# Shaping a minibinder against a ParB-like nuclease domain

The binder covers a surface built from several helices and an exposed loop, where hydrophobic patches sit among charged side chains. The target is a ParB-like nuclease domain-containing protein from Actinomycetes.

Target sequence: MIELQLIDHDETDLEPDGFASSIQLVTPEVAVEILKQNEGNRKLDRATVEIYAGAMKRNEWRLSHQGIAIDQEGELLDGQHRLAAVVKSGKTVPMLVVRGVDRNSFSIVDTGKRRSASDSLRTIGAADVIHLAAALRYVHLCDTLPGDAAWSGHRARLTNDQILELHEKHPRMIECVRRARPVAGTIGIIASACASAIYLTRRSAPELDQEDWFNGVITGANLDEGDPRLRLRAFFLNARAQNGRRRMDAREHIAVYLKAWNGWVRGEKRQGLAFRKGESLPKPIEI

Starting binder, 63 residues: MTRKEKAELVMGLKIWYNLSAEEVFESMKDPDGITQEEVIDILENGSPKEKAEAFRKFMDKYA

Every structure and effect described here comes from computation, with nothing measured. Each variant is made from, and compared with, the best design so far, called the template.

## Isoleucine 15 to tryptophan, asparagine 18 to glycine

The binder's Ile15 packs against target Leu35, and its Asn18 against target Gly40. With both mutations, predicted binding comes out far weaker. The variant has no reliable placement, and the pair alone cannot tell us which change is responsible.

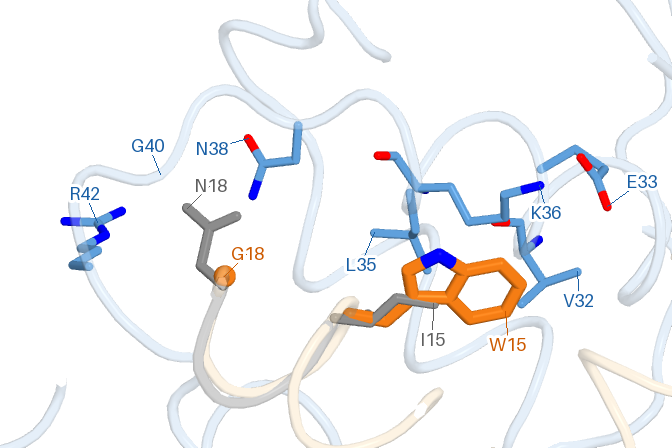
Isoleucine 15 to tryptophan and asparagine 18 to glycine near target Leu35 and Gly40, with old side chains gray, new ones orange and target residues blue. Dashes in these pictures mark polar contacts in a single prediction; the text follows the consensus of the predictions, so the two can differ.

## Isoleucine 15 to tryptophan

Here only Ile15, the first-helix residue against target Leu35, changes. Modelled affinity falls steeply, again without a dependable pose. This mutation is damaging by itself, probably because the indole is too bulky for the space.

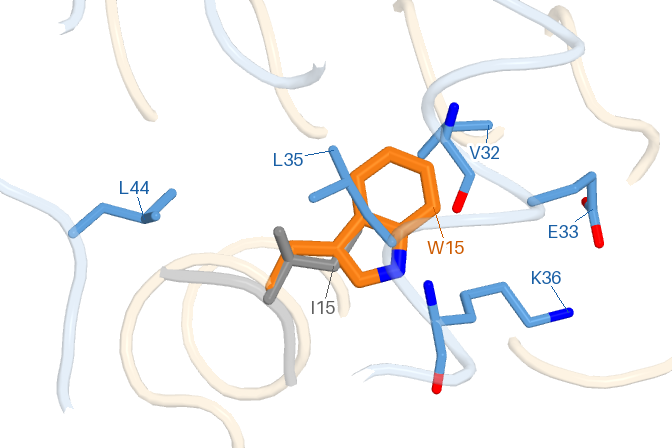
Isoleucine 15 to tryptophan near target Leu35 and Lys36.

## Asparagine 18 to glycine

Asn18 lies in the loop after the binder's first helix, touching target Gly40. According to the prediction, glycine holds the target better, and this variant becomes the template. The binder shifts, its Met11 leaves target Lys36, and Gly18 makes a main-chain hydrogen bond with Gly40. Glycine's small size and flexibility likely let the two backbones meet.

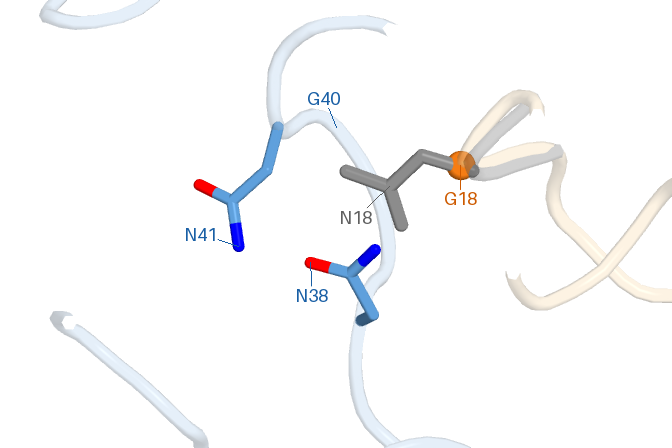
Asparagine 18 to glycine beside target Asn38, Gly40 and Asn41.

## Methionine 11 to proline, glutamate 23 to proline

The binder's Met11 now only grazes target Val32, and its Glu23 has no consistent partner. Computed affinity after these mutations stands far below the template's. No trustworthy pose emerges. Both positions are helical, so either proline could disturb the fold.

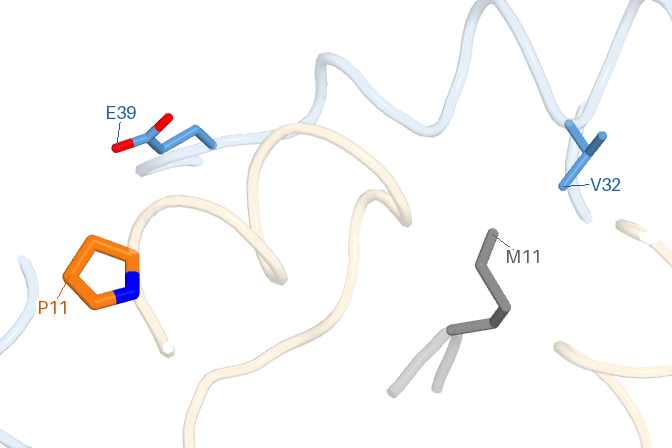
Methionine 11 to proline near target Val32 and Glu39.

## Lysine 51 to tyrosine

Lys51, on the binder's fourth helix, packs on target Val32 and pairs with Glu33, but sits near the similarly charged Lys36. The tyrosine variant shows better predicted binding and is carried forward. Its ring lies against all three residues, and the binder's Met11 and Ile15 also gain contact with Lys36. Broader packing and relief of charge repulsion seem to outweigh the lost salt bridge.

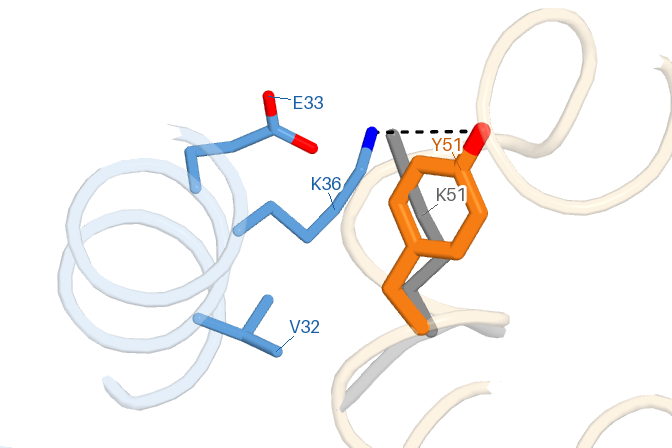
Lysine 51 to tyrosine against target Val32, Glu33 and Lys36.

## Methionine 59 to tryptophan

Further along that helix, Met59 rests on target Val87 and Lys88. With tryptophan, modelled binding comes out much weaker. The ring leaves Val87 and reaches target Arg46, Val49 and Glu50, while the binder's Trp16 loses target Asp45 and Val49. The newcomer may be crowding an existing anchor.

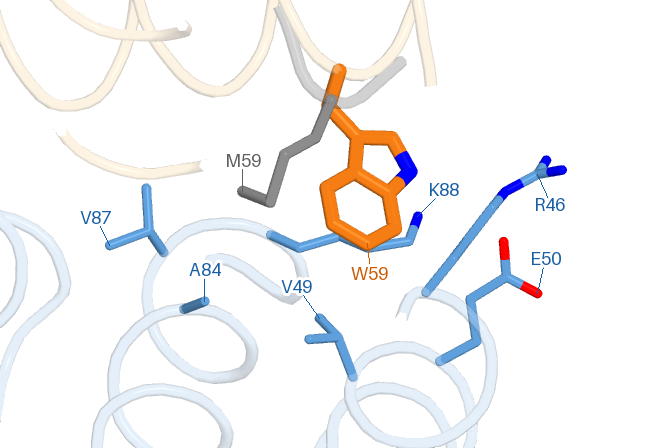
Methionine 59 to tryptophan among target Arg46, Val49, Val87 and Lys88.

## Alanine 52 to valine

The binder's Ala52 packs against target Pro28 and Val32. With valine, predicted affinity roughly matches the template's, so alanine stays. Valine adds contact with target Glu29, but the binder's Pro48 loses target Glu33, perhaps an even trade.

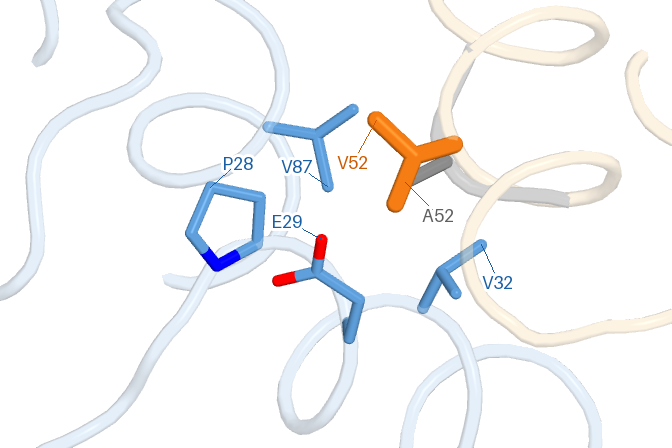
Alanine 52 to valine near target Pro28, Glu29 and Val32.

## Tryptophan 16 to methionine, tyrosine 51 to lysine

The binder's Trp16 spreads across target Lys43 through Arg46 and Val49, with a main-chain hydrogen bond to Leu44. Its Tyr51 covers target Val32, Glu33 and Lys36. The prediction makes this variant far worse at holding the target. The pose moves, Met16 keeps the hydrogen bond but loses Lys43 and Asp45, and Lys51 again sits near Lys36. Both changes plausibly contribute.

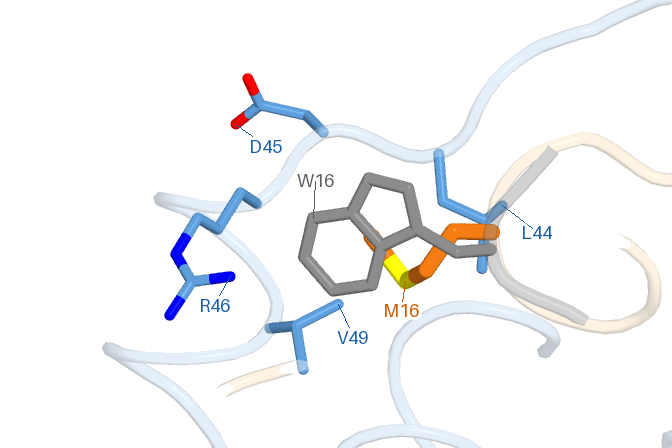
Tryptophan 16 to methionine beside target Leu44, Asp45, Arg46 and Val49.

## Tryptophan 16 to phenylalanine

This time the binder's Trp16, lying over target Lys43 through Arg46 and Val49, changes alone. Expected affinity stands below the template's. The binder shifts, and phenylalanine retains the bond to Leu44 but misses Asp45 and Val49. The site appears to need the full breadth of an indole.

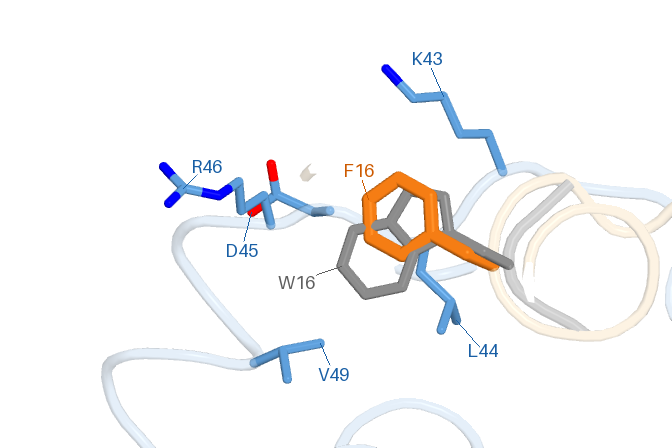
Tryptophan 16 to phenylalanine over target Lys43 through Arg46 and Val49.

## Lysine 14 to asparagine

In the template, the binder's Lys14 forms a salt bridge with target Glu39. The asparagine variant shows much poorer predicted binding. Asn14 merely brushes target Lys36, Glu39 and Arg42, and the binder's Trp16 loses its bond to target Leu44. Lost charge, lost reach or both could be responsible.

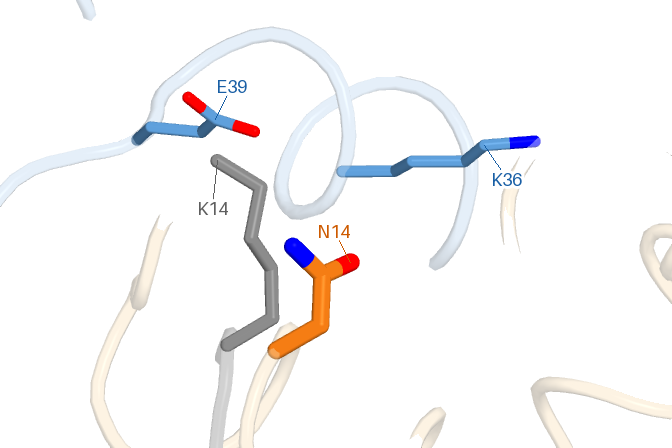
Lysine 14 to asparagine near target Lys36 and Glu39.

## Lysine 14 to glutamine

Glutamine, a longer neutral amide, replaces the same partner of target Glu39. Computed binding again comes out far weaker. The pose shifts and Gln14 only skims target Lys36. Extra length does not help, which suggests the positive charge matters.

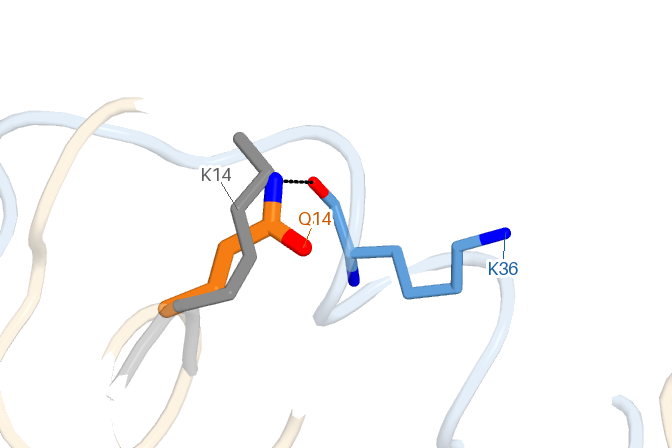
Lysine 14 to glutamine near target Lys36.

## Alanine 52 to tyrosine, methionine 59 to tyrosine

The binder's Ala52 touches target Pro28 and Val32, and its Met59 touches target Val87 and Lys88. With two tyrosines, modelled affinity drops sharply. No convincing pose is found. Either ring might keep the fourth helix from seating.

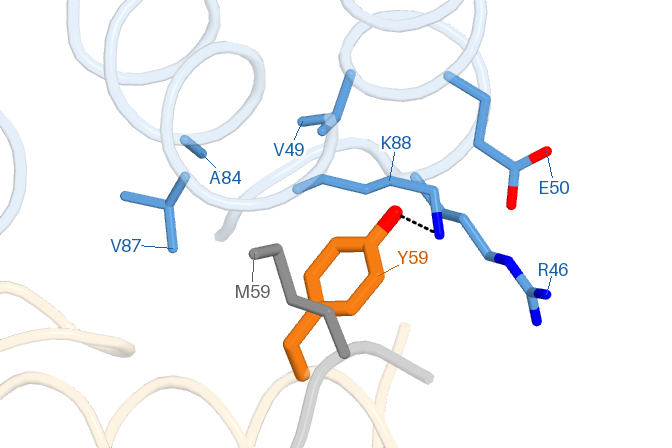
Methionine 59 to tyrosine among target Arg46, Val49, Val87 and Lys88.

## Leucine 43 to alanine

Leu43, on the binder's third helix, hydrogen-bonds to target Lys36 through its backbone. Alanine is predicted to hold the target less well. That bond survives, although the binder's Lys14 loses its salt bridge with target Glu39. The effect seems indirect, perhaps reflecting leucine's support of the binder's own fold.

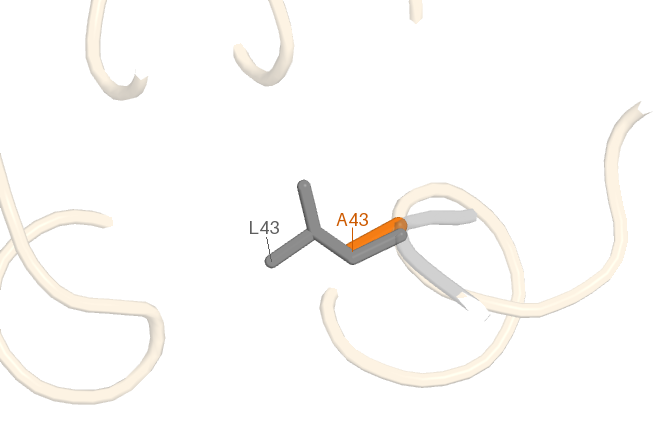
Leucine 43 to alanine, with no target residue close enough to draw.

## Alanine 63 to glutamate

The binder's terminal Ala63 makes a backbone hydrogen bond to target Arg46. Predicted affinity after the mutation stands below the template's. The pose shifts, the bond remains, and glutamate forms no salt bridge. The contacts do not explain the decline.

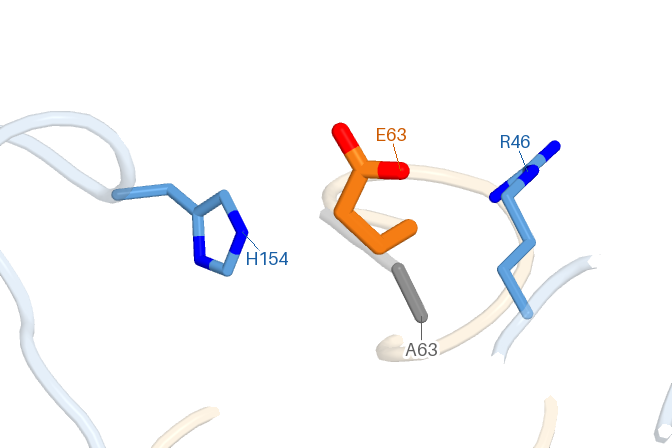
Alanine 63 to glutamate near target Arg46 and His154.

## Methionine 59 to phenylalanine

Phenylalanine replaces the binder's flexible Met59 against target Val87 and Lys88. This variant shows poorer modelled binding. Like tryptophan, it abandons Val87 for target Arg46, Val49 and Glu50, although here Trp16 keeps its contacts. A rigid ring apparently fits less well than methionine, despite touching more residues.

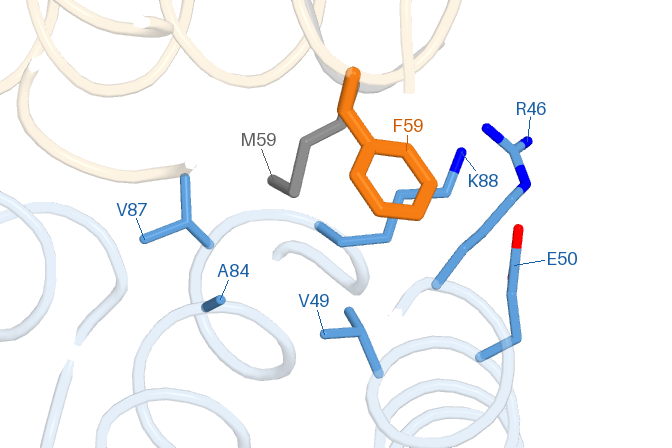
Methionine 59 to phenylalanine among target Arg46, Val49, Val87 and Lys88.

## Leucine 19 to tyrosine, aspartate 32 to tyrosine

Neither of these binder loop residues makes lasting contact with the target. With both tyrosines, predicted binding comes out stronger, and both are kept. Tyr19 packs on target Ala126, while Tyr32 packs on target Ala127 and hydrogen-bonds to His131. The binder's Leu13 and Tyr17 also gain contacts along that target helix. Covering more of it probably helps, though neither mutation can be credited separately.

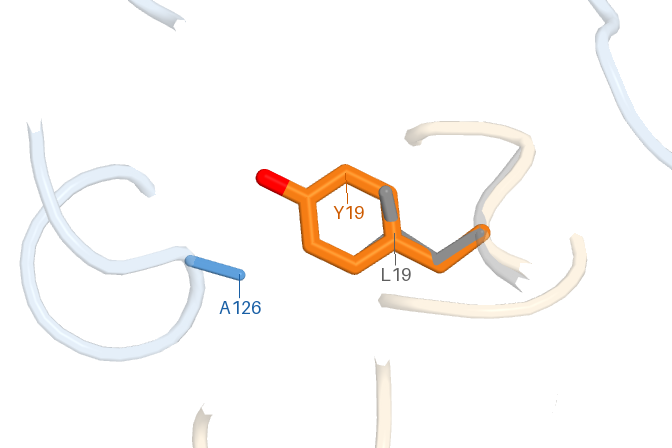
Leucine 19 to tyrosine beside target Ala126.

## What the target wants

The best design carries Gly18, Tyr19, Tyr32 and Tyr51. Its interface is modelled with confidence, and its predicted binding is far stronger than at the start.

Final binder: MTRKEKAELVMGLKIWYGYSAEEVFESMKDPYGITQEEVIDILENGSPKEYAEAFRKFMDKYA

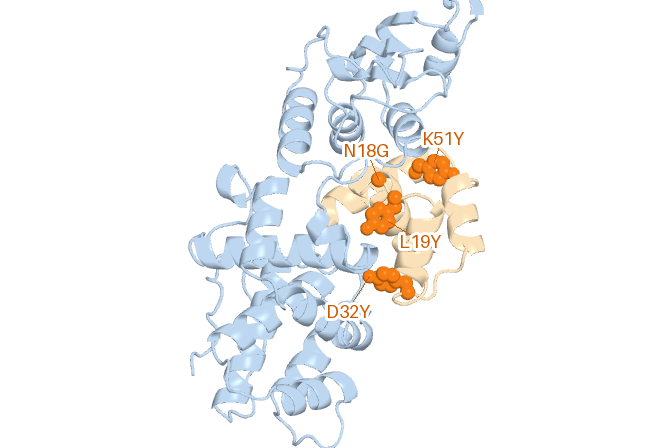
The final complex, with the target pale blue, the binder pale orange and the mutated side chains as orange spheres.

Along the target's exposed loop, the predictions favor a broad tryptophan at binder position 16 and a glycine at 18, with main-chain bonds to target Leu44 and Gly40. They also prefer lysine to neutral amides at 14, although its salt bridge is absent from the final model.

On the target's helices, they favor tyrosine at binder position 51 across Val32, Glu33 and Lys36, and tyrosines at 19 and 32, tested only together, against Ala126, Ala127 and His131. Moderate or small hydrophobic side chains suit the other packing sites tested: isoleucine at 15, methionine at 59, and alanine or valine at 52.

The predictions argue against tryptophan at binder position 15, aromatic rings at 59, lysine at 51, trimming Leu43, glutamate at 63 and the pair of helical prolines.